# Mutations in a minibinder against UniProt B1L550

The target was the protein with UniProt accession B1L550.

Target sequence: MRLPEELLERARDIHSEAPSHRIKLDRVGSFGLKVPVEFKGFLLLAEADVWVSLPEGRRGVDLSRQVEAIYELSNPPKDPFSLCREAAISLLEKLNYADSSGVSIRFDAPLQDGESLKYYGVEISSIASDEIINKIRVEILGMTACPCTAELIRAYKSSEIAATHTQRSLGILEVSTKAEHPDPDKLASIIERAMSSPLRTYTKRPDEGGLVIRSLSNARLAEDVVREMIHLFLEEFGHLPEDTHILAAVRSMESVHMHDIYAERSFSLDEIRKEISSH

Starting binder: DPVEEARKYFLEAIKLILEALRLLRKGDVEEAAELYEEALELLEEALEIAIEAGNEELIKRIKRLIELVEKLIEKLEKKLKG

Predicted starting complex, target first:
Amino acid sequence: MRLPEELLERARDIHSEAPSHRIKLDRVGSFGLKVPVEFKGFLLLAEADVWVSLPEGRRGVDLSRQVEAIYELSNPPKDPFSLCREAAISLLEKLNYADSSGVSIRFDAPLQDGESLKYYGVEISSIASDEIINKIRVEILGMTACPCTAELIRAYKSSEIAATHTQRSLGILEVSTKAEHPDPDKLASIIERAMSSPLRTYTKRPDEGGLVIRSLSNARLAEDVVREMIHLFLEEFGHLPEDTHILAAVRSMESVHMHDIYAERSFSLDEIRKEISSH
Amino acid sequence: DPVEEARKYFLEAIKLILEALRLLRKGDVEEAAELYEEALELLEEALEIAIEAGNEELIKRIKRLIELVEKLIEKLEKKLKG
């Protein structure tokens, strides 16, 4: 059933009224929207959040226009970065009372793994106001091997590395910049190269043995994984604007403990360069 | 580096679009239209550079933003005529 459009002339526009309490809101949005995206030849289901700021003199946001802003741009499917940026701009155009808008898009990105695929987590966002700020978070699992236990076992047998505990570790890189979003595959590669070994979708026994040996030969503390991520990030992305902000972190699900180990460093590019050059 | 110059033009065009939107909120329609046109000129120049460099991903992104700006200009031109 469709109501007569003539009613729009007689009904109050509740959203454009002043509120009883004149308090601005930072984010008023529609969250958990399902959108299709095209990423590196794959058609993926993504989840999107859209929002705008709301000034203290406006009672509500036109939520249907908010959803319209992203859905009009999502068919036919396009790459998530263009969708994110364009939707953030369209939100400000359609909701002209807002002084800022935001769009977040989350998906699992495919990554080639021999003859198969594996997946890693991606969340991108674009925040538009006087300028646009682009943020990307990448999460990927790798394998870490404990160097402390490896050294103890080596000393016990007076031999090369024989054993240590290995575990899955979640690596995280998050980048906030005025430049375009960094390539998520490059961020995932940085995380994997910082680990003791990458994880595979599946292996046969000879390959599994090789994977474990690789991780033992490349045993690293969680702290040193974070340091290596930062080093590799600077090699690949040191050209980004100096006020680019990065978070590098590892959460290691230590196989011999009831709890996880966590290491993290956040910094701007100008900040970390000064720190490194002082030594 | 031509690709980095094209990226700079792309980002500057976004800043002009955002400034145009801010001017529209204040009712400065003609000045906003000028900024949209300036943004389009930057994007067209960035596109030529990206095509010459053969950077397919940058080409695609520039073309999509051009399409958005063209829609914004068309919408604004209807307001000026009315």

All structures and effects described here were computed, and none was measured experimentally.

1. The first mutant combined R7H, F10A and R61Q. In the starting binder, R7 and R61 formed salt bridges with target E180, and F10 lay against target R85 and E180. The model returned essentially unaltered binding, so the baseline stayed. H7 rested on E180, A10 lost contact, and Q61 hydrogen-bonded to target D79. Either the salt bridges and ring mattered little, or new packing elsewhere on helix 1 compensated.

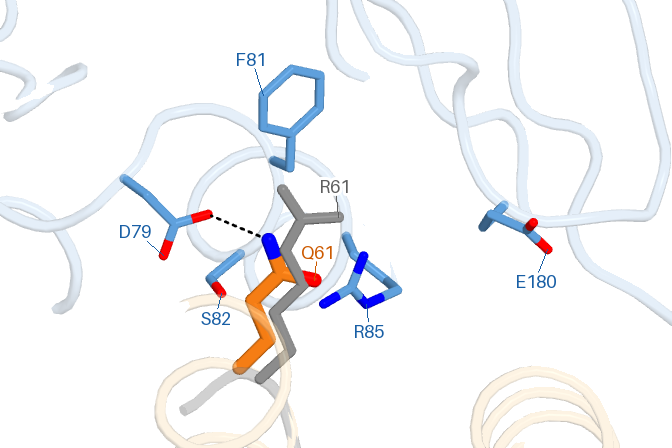
R61Q near target D79, F81, S82, R85 and E180, with the old side chain gray, the new one orange and target residues blue. Throughout, dashed lines are the polar contacts of just the one model drawn; the text counts only contacts that most of the models share.

2. Next came L11M, R64L and L68M. Binder L11 had touched target A179, R64 had met K78 and paired with D79, and L68 had sat on E86 and I89. The result was a far better predicted binder, which became the baseline. M11 additionally reached target E180 and M68 reached S90, while L64 kept K78 without the salt bridge. Removing a positive charge beside that lysine may have helped, though no mutation was tested alone.

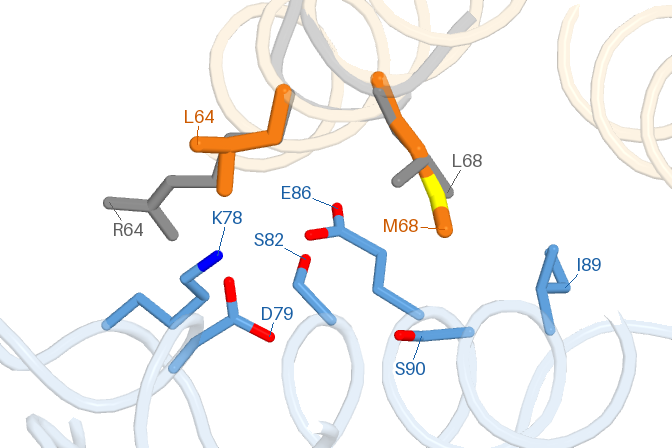
R64L and L68M with target K78, D79, S82, E86, I89 and S90.

3. E4R changed a residue that only grazed target H239, and M68L replaced the methionine lying across target E86, I89 and S90. Swapping these in left predicted affinity about equal, and neither was kept. R4 packed against H239 and hydrogen-bonded to it, while L68 gave up S90. This suggested that M68 had not been essential to the previous gain.

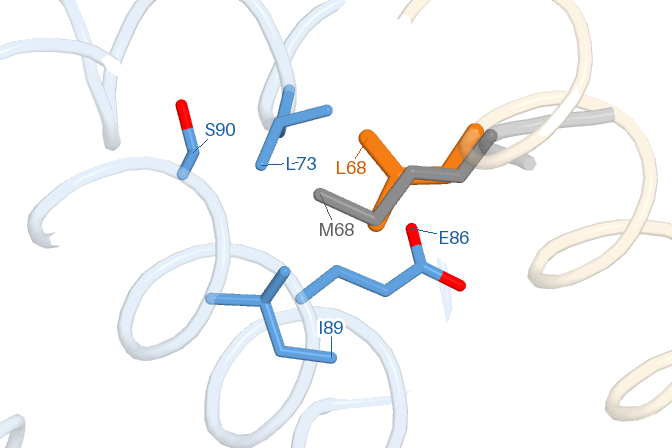
M68L with target L73, E86, I89 and S90.

4. E4R, again beside target H239, was combined with L42K and I51K, at helix 2 positions with no consistent target contact. The model indicated impaired binding, and the baseline stood. R4 engaged H239 as before, and neither lysine settled against the target. Charges in place of hydrophobic side chains may have disturbed the binder's own packing, indirectly costing binder L18 its contact with target I132.

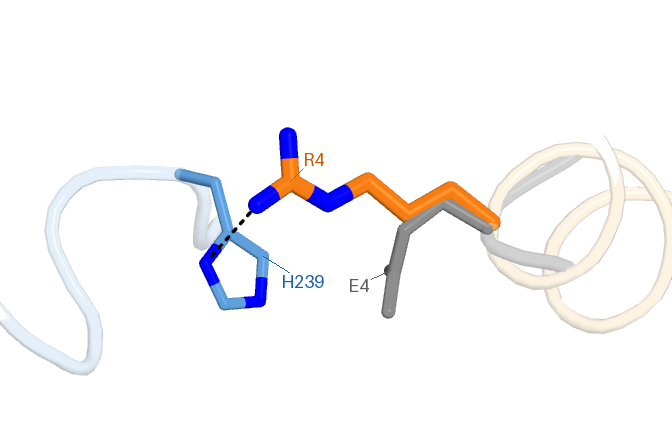
E4R beside target H239.

5. R7W replaced the arginine paired with target E180, and K71R altered a lysine with no regular target partner. The prediction was no real change in binding, so both were dropped. W7 lay on E180, while R71 merely brushed target L73. Indole packing seemed to make up for the salt bridge, although binder F10 lost its own contact with E180.

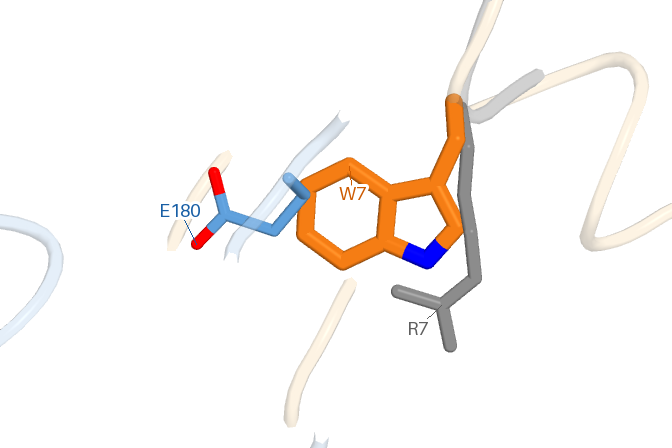
R7W beside target E180.

6. R7W was then paired with I51K, changing the same partner of target E180 and an isoleucine outside the interface. This left an equally good binder in the model, and the baseline was retained. W7 again covered E180, from which binder F10 and M11 withdrew. Tolerance of I51K here made L42K the likelier liability in mutant 4, without proving it.

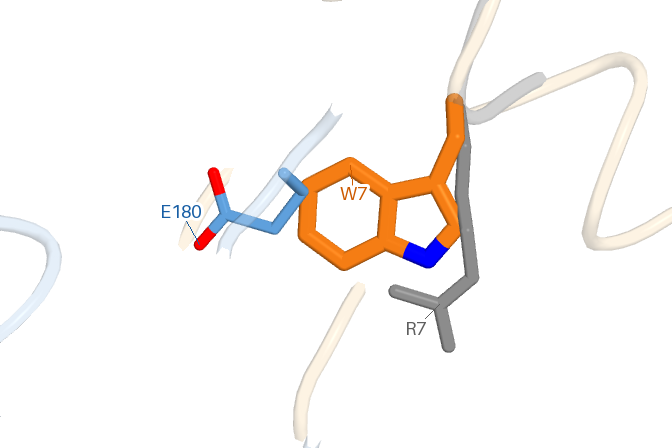
R7W and target E180.

7. M68F alone put an aromatic ring where methionine had touched target E86, I89 and S90. Modelled binding improved slightly, and this became the baseline. F68 kept those neighbours and extended to target L73, so the ring probably buried a little more hydrophobic surface. Binder L21 also picked up target L92.

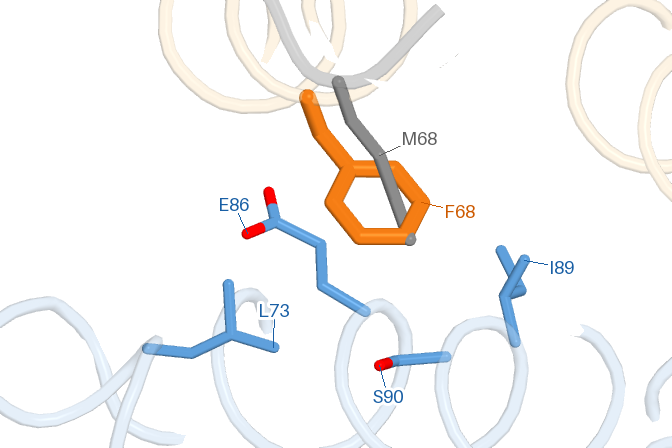
M68F with target L73, E86, I89 and S90.

8. L21I and F68L followed. Binder L21 had rested on target L92 and E93, and F68 had spanned L73, E86, I89 and S90. The pair gave no appreciable change in predicted binding and was not adopted. I21 kept both neighbours, whereas L68 lost L73 and S90. New packing, including binder I14 on target I89, may have offset that loss.

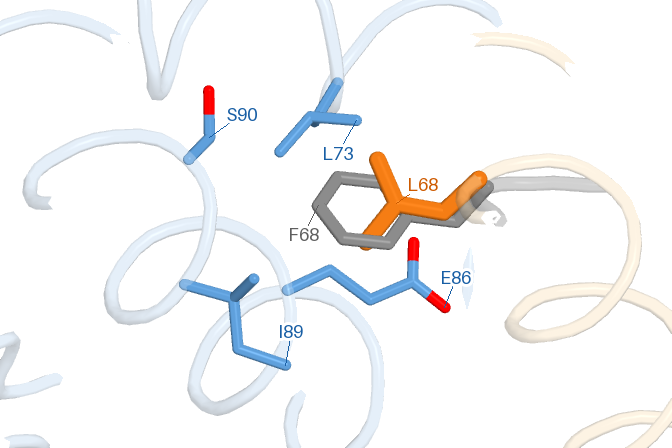
F68L with target L73, E86, I89 and S90.

9. This mutant carried E4A, R25N and F68H. Binder E4 had skimmed target H239, and F68 had covered the patch around I89. R25 had packed against target N96, hydrogen-bonded to the backbone of N96 and A98, and paired with D99. The swaps left a far weaker predicted binder, which was discarded. It could not be placed reliably, so its contacts offered no explanation. Asparagine lacks arginine's reach and charge, and histidine is more polar than phenylalanine, but the mutations' effects could not be separated.

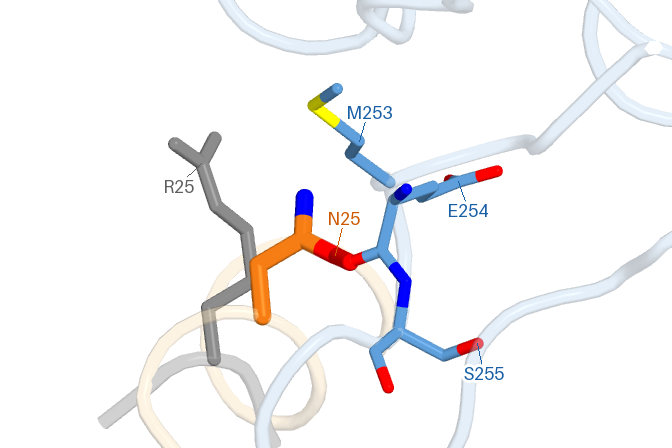
R25N, with the old binder laid onto the new pose and target M253, E254 and S255 drawn.

10. F68L by itself removed the ring touching target L73, E86, I89 and S90. Computed binding was about the same, and the baseline kept F68. Leucine held only E86 and I89, while binder I14 gained target R85 and L18 gained A128. The ring's extra reach appeared to be worth little, consistent with its small earlier benefit.

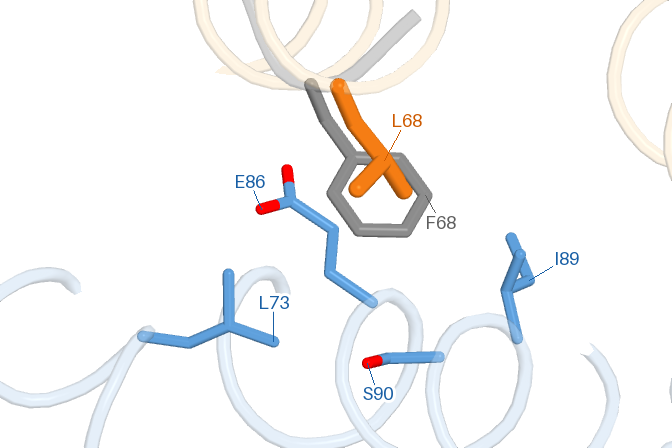
F68L beside target L73, E86, I89 and S90.

11. E4R, F10Y and K15R all fell on helix 1. E4 had hardly reached target H239, F10 had lain on R85 and E180, and K15 had lacked a stable partner. Predicted binding was effectively unchanged, and the baseline stayed. R4 met H239, Y10 added a hydrogen bond to R85, and R15 bonded to the backbone of target K178. Lost contacts, including binder R25's bond to target A98, perhaps cancelled these gains.

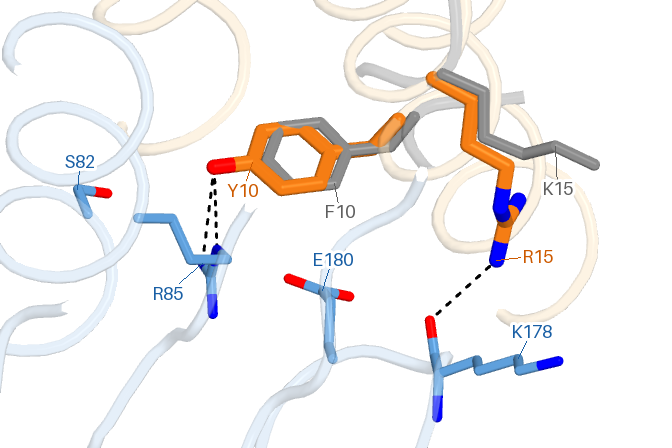
F10Y and K15R with target S82, R85, K178 and E180.

12. E4R, R7W, F10Y and F68L were made together. E4 had bordered target H239, R7 had paired with E180, F10 had touched R85 and E180, and F68 had covered the I89 patch. The swaps produced a stronger predicted binder and a new baseline. R4 hydrogen-bonded to H239, W7 lay across both R85 and E180, Y10 packed against and hydrogen-bonded to R85, and L68 held E86 and I89. Each mutation had appeared before without a gain, so the combination probably mattered, perhaps through the two rings sharing R85.

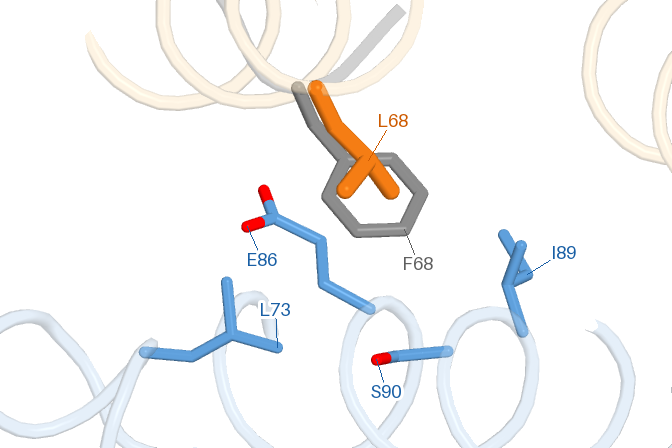
F68L near target L73, E86, I89 and S90.

13. W7A, R61T and L64Q replaced the indole on target R85 and E180, the arginine paired with target D79, and the leucine on target K78. The model reported impaired binding, and the mutant was set aside. A7 retained only E180, T61 made only glancing contacts, and Q64 kept K78 while hydrogen-bonding to target S82. That bond apparently could not repay the lost ring packing and salt bridge.

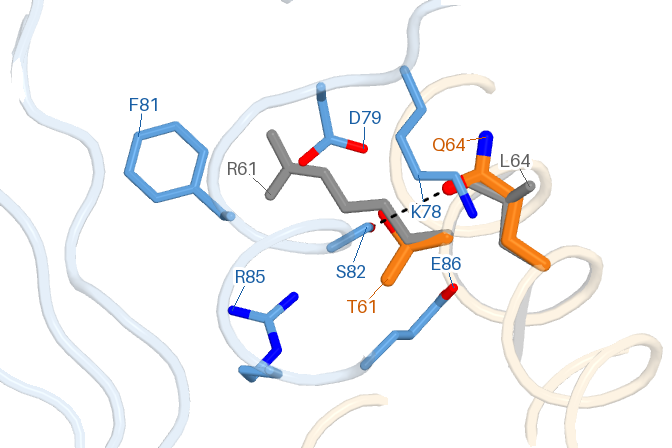
R61T and L64Q with target K78, D79, F81, S82, R85 and E86.

14. L68K put a charge where leucine had touched target E86 and I89. The outcome was no clear change in predicted binding, and leucine stayed. K68 preserved both contacts and hydrogen-bonded to target S90. Its aliphatic stem presumably stood in for leucine, leaving the amine free for a polar partner.

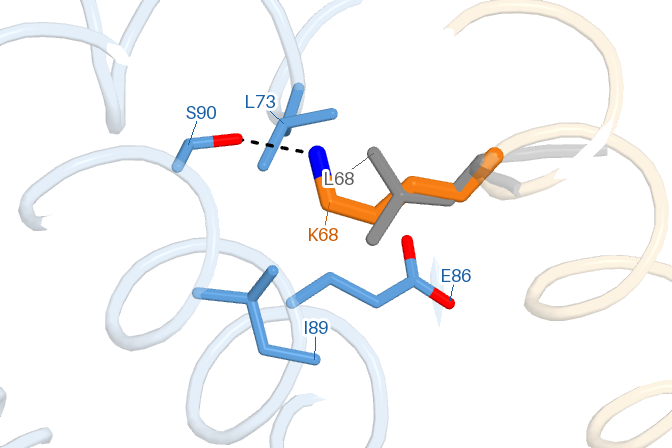
L68K with target L73, E86, I89 and S90.

The best design was mutant 12, predicted to bind far better than the start. It carried E4R, R7W, F10Y, L11M and R64L, with position 68 back at leucine.

Final binder: DPVREAWKYYMEAIKLILEALRLLRKGDVEEAAELYEEALELLEEALEIAIEAGNEELIKRIKLLIELVEKLIEKLEKKLKG

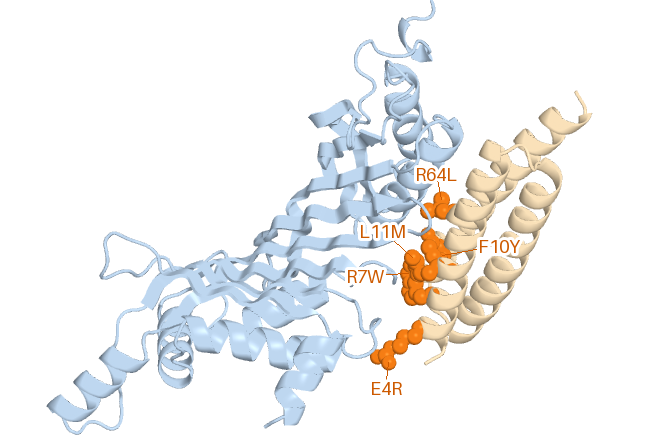
The final complex, with the target pale blue, the binder pale orange and side chains that differ from the start as orange spheres.

The predictions favored an interface built on binder helices 1 and 3. On helix 1, that meant aromatic W7 and Y10 together against target R85, R4 on target H239, and hydrophobic side chains at 11, 14, 18 and 21. Binder R22 and R25 supplied polar contacts to target loop residues D130 and A98. On helix 3, the favored set included leucine at 64 beside target K78, leucine at 72, and basic residues at 61 and 75 paired with target D79 and E93. Position 68 accepted leucine, methionine, phenylalanine or lysine, all able to pack against target E86 and I89.

The predictions disfavored shortening R25 alongside E4A and F68H, trimming W7 and R61 while making 64 polar, and placing lysines at both 42 and 51, although each warning came from combined mutations. Extra hydrogen bonds alone did not reliably improve predicted binding.